# Minibinder mutations against a bacterial polymer-forming cytoskeletal protein

Target, a bacterial polymer-forming cytoskeletal protein: MSKALKFTKEQKTNSFLSASVELEGKLTVKGGIRIDGTLNGFLESESTIFLGDTAVINAQIVTKSLVSSGKIKGSIAAEDTVNINYPGSVEGEIKTCNLSIEKDVFFNAKCQLLSPQNNHLPKKKKPKFPRKAIPNRD

Starting minibinder: NPPPADSTQRFRVELDLTLRRNGERLEYHEPLFTRVTGIDPNDRAALEREARRLMEEHIRGEARFNGGEPESYSMRLRPQ

Modelled complex:
Amino acid sequence: MSKALKFTKEQKTNSFLSASVELEGKLTVKGGIRIDGTLNGFLESESTIFLGDTAVINAQIVTKSLVSSGKIKGSIAAEDTVNINYPGSVEGEIKTCNLSIEKDVFFNAKCQLLSPQNNHLPKKKKPKFPRKAIPNRD
Amino acid sequence: NPPPADSTQRFRVELDLTLRRNGERLEYHEPLFTRVTGIDPNDRAALEREARRLMEEHIRGEARFNGGEPESYSMRLRPQ
């Protein structure tokens, strides 16, 4: 039995987790972060998360952008982009505006592409939804 | 006896780290885990030496990534 460990990175300009290191808990950073090690739990950045090819991430990831060559199991929410590079893998769920996946990546995830916000006076936009075709009159 | 190829020992690490960067002192407390593989699980001294070596590599990597130098550190290792 272990307690969730809180990794305090708020005082660092950038953050690094080496290949030999594991973290359990929530990691929140303001700047860039490079992870070559293992994280179980929750990972948040306001900028870009870089995952090396040795990284093992079992987490909910919330970030602006993600560039990964590591093994990810969980959920990814990236406001801007997700790039998955060889030899990385993803299992779970991805929500992002732009998704790029290299050849030969193991990818088993549900993806939801988000619309970039249109900043010119937000207007109510009617979603197009399928209507049942009604072949007869009533 | 040669160690089993897949043997591992996990350590809980409480790391206190001070970096110096451009004259500024940056202080961190980092509760982490590390894994030692390929060492006889009965050789506790060798296991602890390797765990310390791995954490010292982490400390140097963190200092370089932040553009600084390690000034001091202390760590407590507890096998899990």
């Amino acid at each position: 039995m272990s307690k969730a460990l809180k990794f305090t990175k708020e005082q660092k300009t950038n953050s690094f987790l080496s290949a030999s290191v594991e973290l359990e808990g929530k990691l929140t950073v303001k700047g860039g972060i490079r992870i070559d090690g293992t994280l179980n739990g929750f990972l948040e950045s306001e900028s870009t998360i870089f995952l090396g090819d040795t990284a093992v991430i079992n987490a909910q990831i919330v970030t602006k952008s993600l560039v990964s060559s590591g093994k990810i199991k969980g959920s990814i929410a990236a406001e801007d982009t997700v790039n998955i590079n060889y030899p990385g893998s993803v299992e779970g769920e991805i929500k992002t505006c732009n998704l790029s996946i290299e050849k030969d990546v193991f990818f088993n995830a549900k993806c939801q592409l988000l619309s970039p916000q249109n900043n010119h006076l937000p207007k109510k936009k009617k979603p197009k939804f399928p209507r049942k075709a009604i072949p007869n009159r009533d | 006896n040669p160690p089993p190829a897949d043997s591992t020992q996990r350590f809980r690490v409480e790391l206190d780290l001070t970096l110096r960067r451009n004259g500024e002192r940056l202080e961190y407390h980092e509760p982490l885990f590390t894994r030692v593989t390929g060492i006889d699980p009965n050789d506790r001294a060798a296991l602890e030496r390797e765990a310390r070596r791995l954490m010292e590599e982490h400390i140097r990597g963190e200092a370089r990534f932040n553009g600084g130098e390690p000034e001091s550190y202390s760590m407590r290792l507890r096998p899990q």

All structures and binding effects described here came from computation, not from measurement.

## Round 1: R35->Y/G61->H

As a result of R35->Y/G61->H, predicted affinity decreased sharply. R35, on binder strand 2, had formed a salt bridge with target E22, while G61, on the helix, had grazed target F16. The variant could not be placed reliably. Lost charge pairing or crowding by histidine may have contributed, and the starting sequence remained the working design.

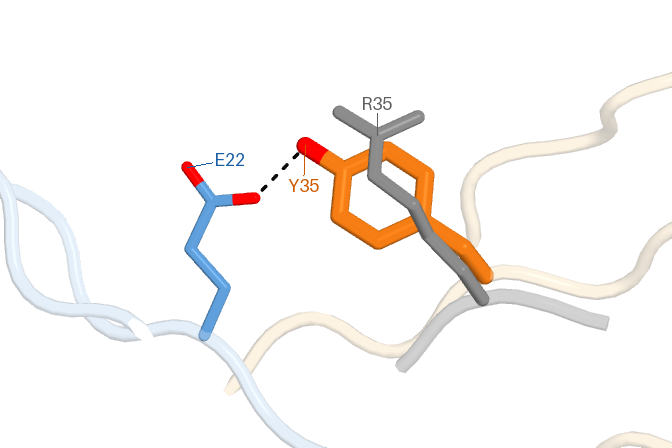
R35->Y near target E22, with the old side chain gray, the new one orange and target residues blue. Dashes in these pictures mark polar contacts in a single prediction; the text follows the consensus of the predictions, so the two can differ.

## Round 2: Y28->F/H58->Q/E62->M

Predicted binding with Y28->F/H58->Q/E62->M improved. H58 had hydrogen-bonded to target S18 and rested against S18 and V21; Q58 bonded to the backbone of target F16 and S18 and lay against F16 and V21. E62 had only brushed target F16, whereas M62 covered S15 and F16, plausibly because an uncharged chain suits an aromatic neighbor. Neither residue at binder position 28 made lasting contact. Binder R21 also gained a hydrogen bond to target Q11, and binder F65 reached target G32 and I33. All three mutations were carried forward, their separate contributions unresolved.

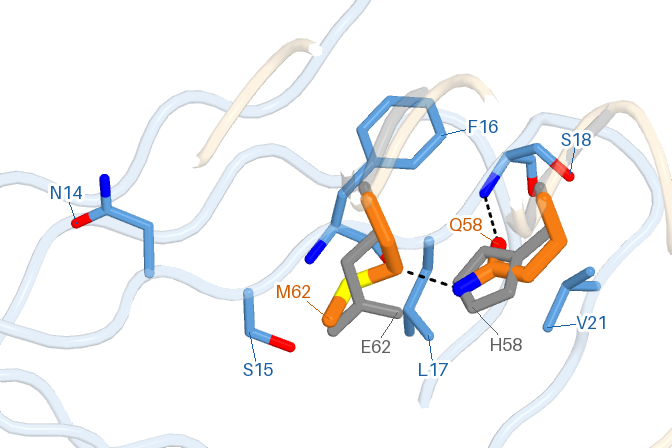
H58->Q/E62->M beside target S15, F16, S18 and V21, with the old binder laid onto the new pose.

## Round 3: F33->Y/Q58->M

F33->Y/Q58->M gave what was likely a far poorer binder than the working design. F33 had paired backbone to backbone with target E22 and lain against E22 and E24. No dependable complex emerged, and the pair was dropped. Methionine cannot reproduce the hydrogen bonds of the Q58 amide, which offered one possible explanation.

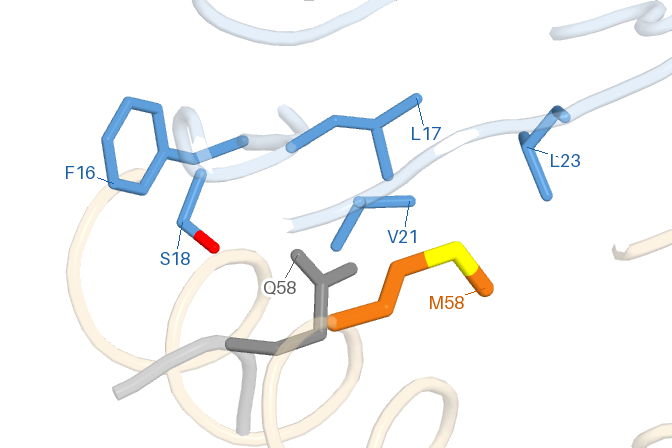
Q58->M with target F16, L17, S18, V21 and L23.

## Round 4: R35->H/R76->T

Compared with the working design, R35->H/R76->T was predicted to bind better. H35 replaced the salt bridge to target E22 with a hydrogen bond, suggesting that arginine was dispensable there. Position 76, on binder strand 3, had no persistent target contact before or after. The contacts did not explain the gain, and both mutations were kept.

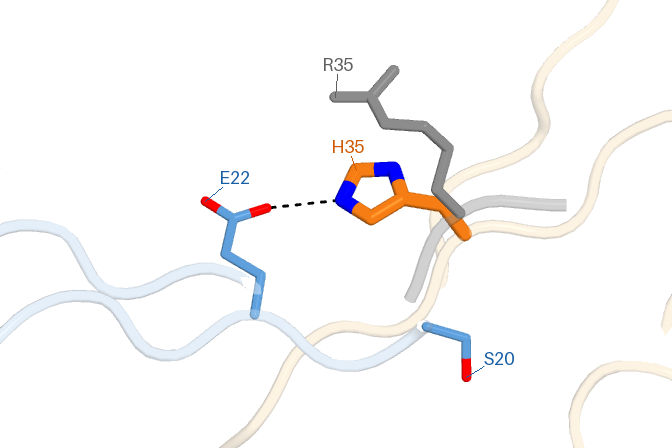
R35->H with target S20 and E22.

## Round 5: F33->T/L54->N

For the F33->T/L54->N variant, binding to the target probably persisted about unchanged. T33 kept the backbone bond to target E22 but lost the ring's contacts with E22 and E24, and binder R10 lost its salt bridge to target E24. On the helix, N54 met target S20 as leucine had. Strand pairing thus appeared not to need an aromatic side chain. The working design was retained.

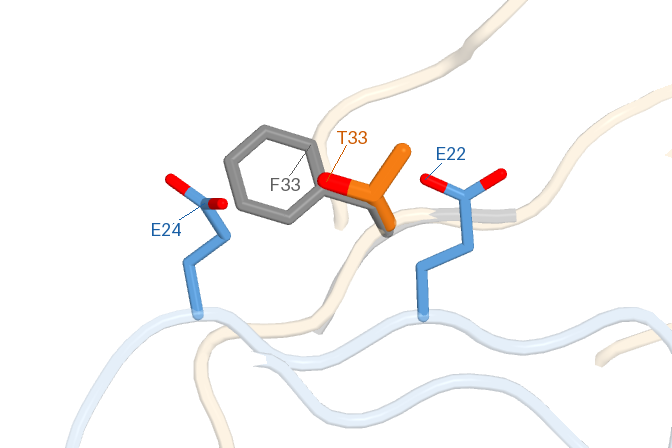
F33->T with target E22 and E24.

## Round 6: R21->K/E24->D

With R21->K/E24->D, the predicted affinity of the binder for the target fell. R21, on strand 1, had hydrogen-bonded to the backbone of target K12, but K21 found no stable partner, perhaps because lysine is shorter and offers fewer donors. Binder E24 had made no lasting contact, and D24 only skimmed target Q11. The binder shifted position, and neither mutation was kept.

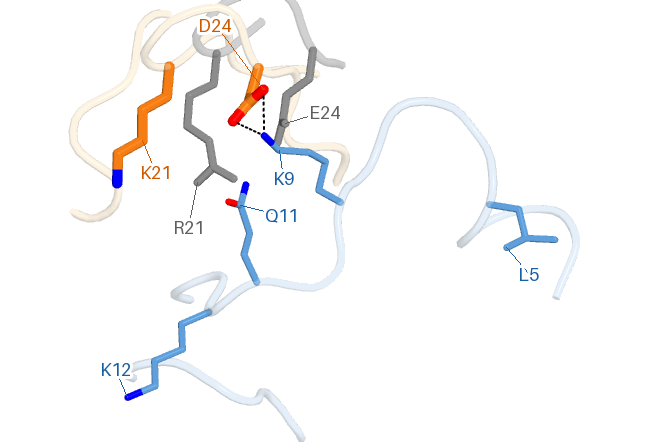
R21->K/E24->D near target L5, K9, Q11 and K12.

## Round 7: E30->Q/L32->I

After E30->Q/L32->I, predicted affinity held roughly steady. On strand 2, E30 had grazed target L23 and L27, and the neutral Q30 settled against L23. I32 contacted target V21 and L23 just as leucine had, consistent with a hydrophobic patch that accepts either isomer. The working design stayed the same.

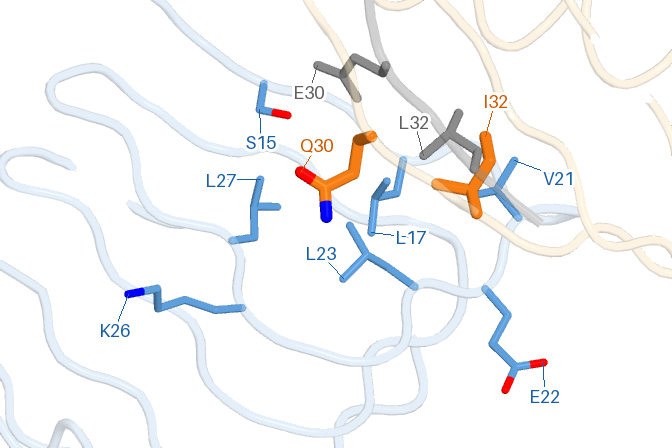
E30->Q/L32->I with target V21, L23 and L27.

## Round 8: R10->N/E24->W

Modelled binding with R10->N/E24->W worsened greatly, with no trustworthy placement on the target. R10, on strand 1, had bridged target E22 and E24, a charge pairing that asparagine cannot supply. Tryptophan added bulk at binder position 24, which had lacked a regular partner. Either could have been responsible, and both were discarded.

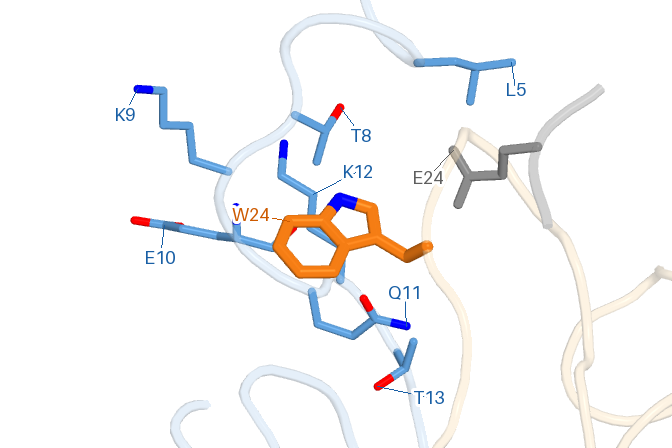
E24->W near target Q11, K12 and T13, with the variant laid onto the earlier design's pose.

## Round 9: E57->Q/F65->M

E57->Q/F65->M likely made the binder much poorer than the working design. On the helix, F65 had made a backbone hydrogen bond with target N14 and touched N14, S15, F16, G32, I33 and R34. M65 retained only contact with N14, F16 and I33, and Q57 lost glutamate's faint contact with target F16. As the binder shifted, its R21, F28 and Q58 lost contacts with target K12, T13 and F16, respectively. The pair was not adopted.

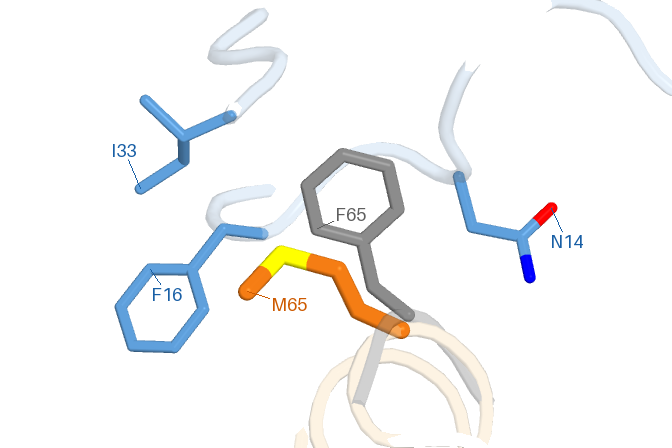
F65->M with target N14, F16 and I33, the old binder laid onto the new pose.

## Round 10: F33->Y/F65->M

Against the working design, F33->Y/F65->M came out ahead in predicted binding. Y33 preserved the backbone pairing with target E22 and the contacts with E22 and E24. This time M65 kept the backbone bond to target N14 and lay against N14, F16 and R34, while binder M55 gained contact with target V21. These contacts did not clearly account for the improvement, but both mutations were carried forward.

Each had earlier appeared in a much weaker predicted binder, so their effects seemed to depend on the accompanying changes. Suspicion fell on Q58->M and E57->Q, although neither was tested alone.

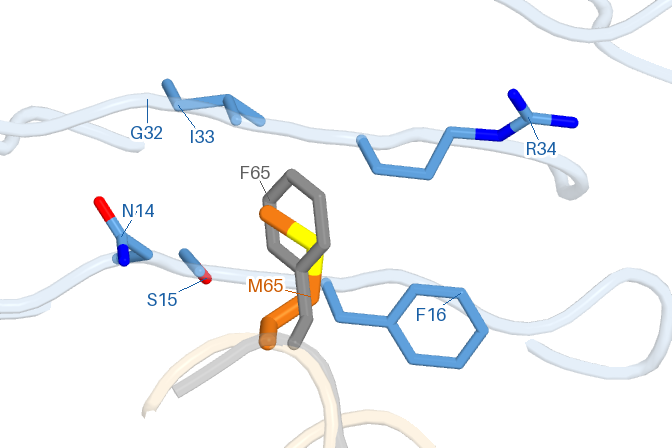
F65->M among target N14, S15, F16, G32, I33 and R34.

## Round 11: P31->S/L32->V/M62->L

For the P31->S/L32->V/M62->L variant, binding probably deteriorated severely, and its placement was uncertain. L32 had covered target V21 and L23, and M62 had covered target S15 and F16; the shorter replacements may have fitted less well. P31 had no lasting contact but may have shaped strand 2. None was kept.

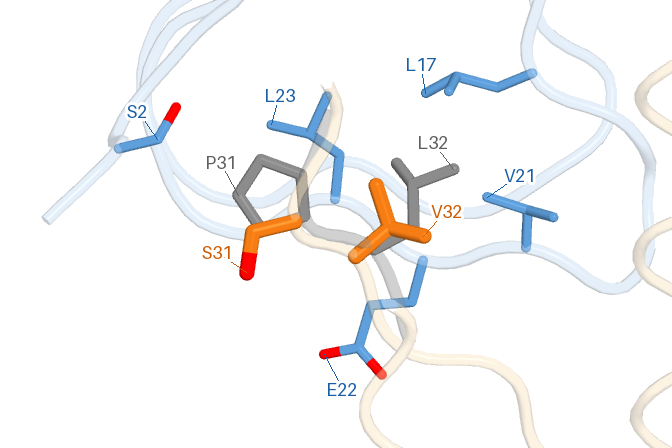
P31->S/L32->V near target L17, V21 and L23, with the variant laid onto the earlier design's pose.

## Round 12: E30->V/P31->N

With E30->V/P31->N, predicted affinity fell steeply, and no credible complex formed. E30 had only brushed target L23 and P31 had no regular partner, so contacts explained little. A second loss involving the proline hinted at a role in binder shape. The working design was retained.

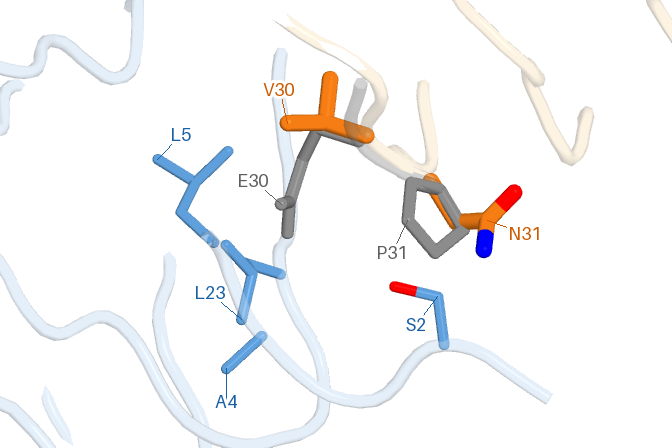
E30->V/P31->N near target L5 and L23, with the variant laid onto the earlier design's pose.

## Round 13: E57->T/M62->A

As a result of E57->T/M62->A, computed affinity decreased greatly, leaving the binding geometry unresolved. E57 had lightly touched target F16, S18 and S20. Alanine is probably too small to cover target S15 and F16 as M62 had, and threonine may have destabilized the helix. Both were discarded.

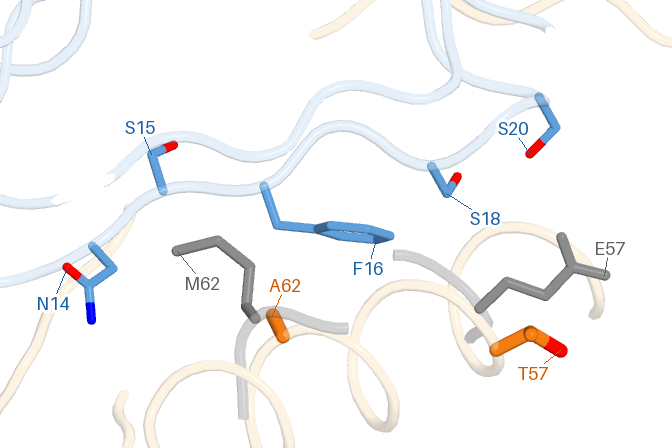
E57->T/M62->A near target S15, F16, S18 and S20, with the variant laid onto the earlier design's pose.

## Round 14: H35->I/N66->S

Predicted binding with H35->I/N66->S worsened markedly. H35 had by then only grazed target S20 and E22, and I35 paired backbone to backbone with S20. N66 had hydrogen-bonded to the backbone of target N14, whereas the shorter S66 merely skimmed T13 and N14.

The binder moved: its Q58 gained a bond to target S18 and its M65 reached target S15, but binder R21 released target K12, and binder L26 and F28 left target T13. Losing the grip on this loop apparently outweighed the new contacts, and the pair was dropped.

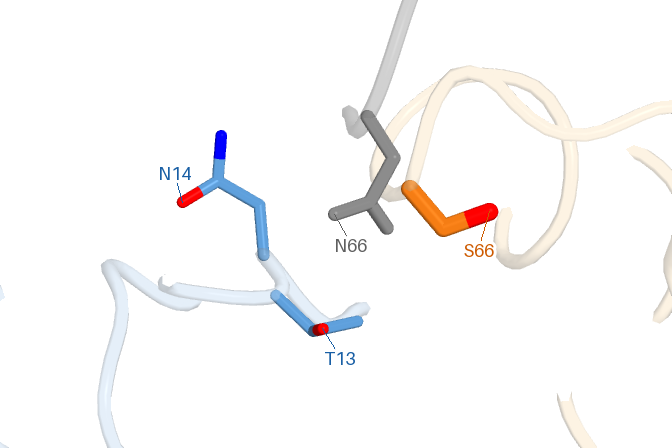
N66->S with target T13 and N14.

## Round 15: L32->W/L54->Q

L32->W/L54->Q yielded a binder expected to be far poorer than the working design, with no reliable orientation. L54 had rested against target S20, but polar asparagine had been tolerated there in round 5. The likelier cause was therefore tryptophan crowding target V21 and L23, where L32 had fitted. Neither mutation was kept.

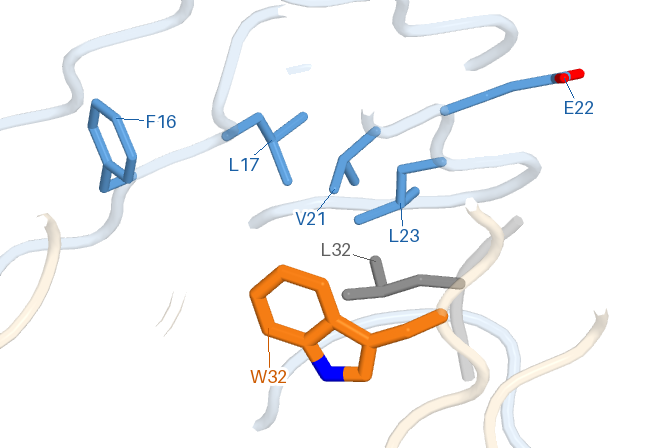
L32->W near target L17, V21 and L23, with the variant laid onto the earlier design's pose.

## Round 16: R21->H/M62->K

Relative to the working design, R21->H/M62->K was predicted to bind much worse and could not be positioned with certainty. Histidine may have fallen short of the target K12 backbone that R21 had bonded, and lysine introduced charge where M62 had met target S15 and F16. Both were set aside.

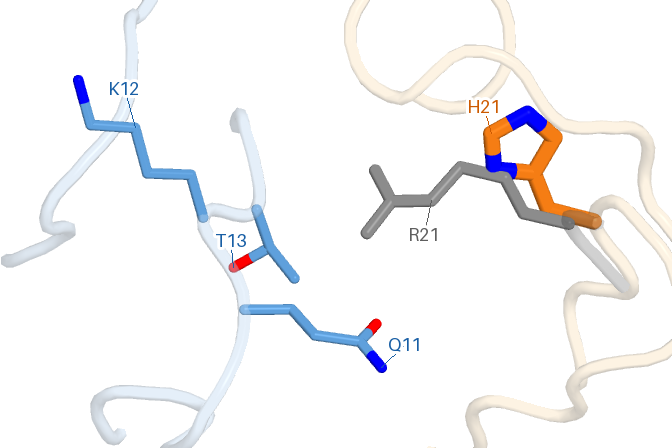
R21->H near target Q11, K12 and T13, with the variant laid onto the earlier design's pose.

## Round 17: L32->H/T34->Y/G61->W

For the L32->H/T34->Y/G61->W variant, binding probably deteriorated drastically, and no convincing complex was obtained. Histidine put a polar ring where L32 had met target V21 and L23, and tyrosine replaced T34, which had hydrogen-bonded to the backbone of target S20. Tryptophan at 61 may have crowded target F16, as histidine might have in round 1. None was adopted.

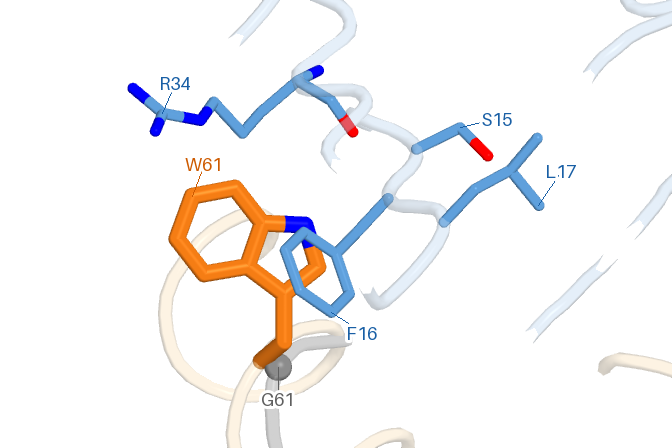
G61->W near target S15, F16, L17 and R34, with the variant laid onto the earlier design's pose.

## Final design and what the target favors

The best design came from round 10 and carried Y28->F/F33->Y/R35->H/H58->Q/E62->M/F65->M/R76->T. Its interface was modelled with confidence, and it was predicted to bind far better than the start.

Final sequence: NPPPADSTQRFRVELDLTLRRNGERLEFHEPLYTHVTGIDPNDRAALEREARRLMEEQIRGMARMNGGEPESYSMTLRPQ

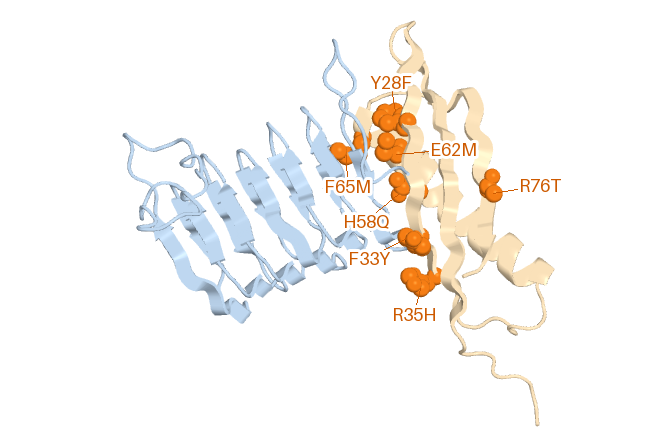
The final complex, with the target pale blue, the binder pale orange and side chains that differ from the start as orange spheres.

Because mutations were always combined, individual preferences remained inferences. Along the target strand, the predictions favored backbone pairing of binder position 33 with target E22, which F, Y and T all supported. They also favored R10 facing target E22 and E24, T34 bonding to target S20, and leucine or isoleucine at 32 against target V21 and L23.

On the binder helix, they favored an amide at 58 for the backbone of target F16 and S18, and long nonpolar side chains at 62 and 65 around F16. The target loop from K12 to N14 was best held by binder R21 and N66, with L26 and F28 against target T13.

The predictions argued against rings at binder position 32, bulk at 61, short or charged residues at 62, and replacing R10, R21, P31, E57, Q58 or N66.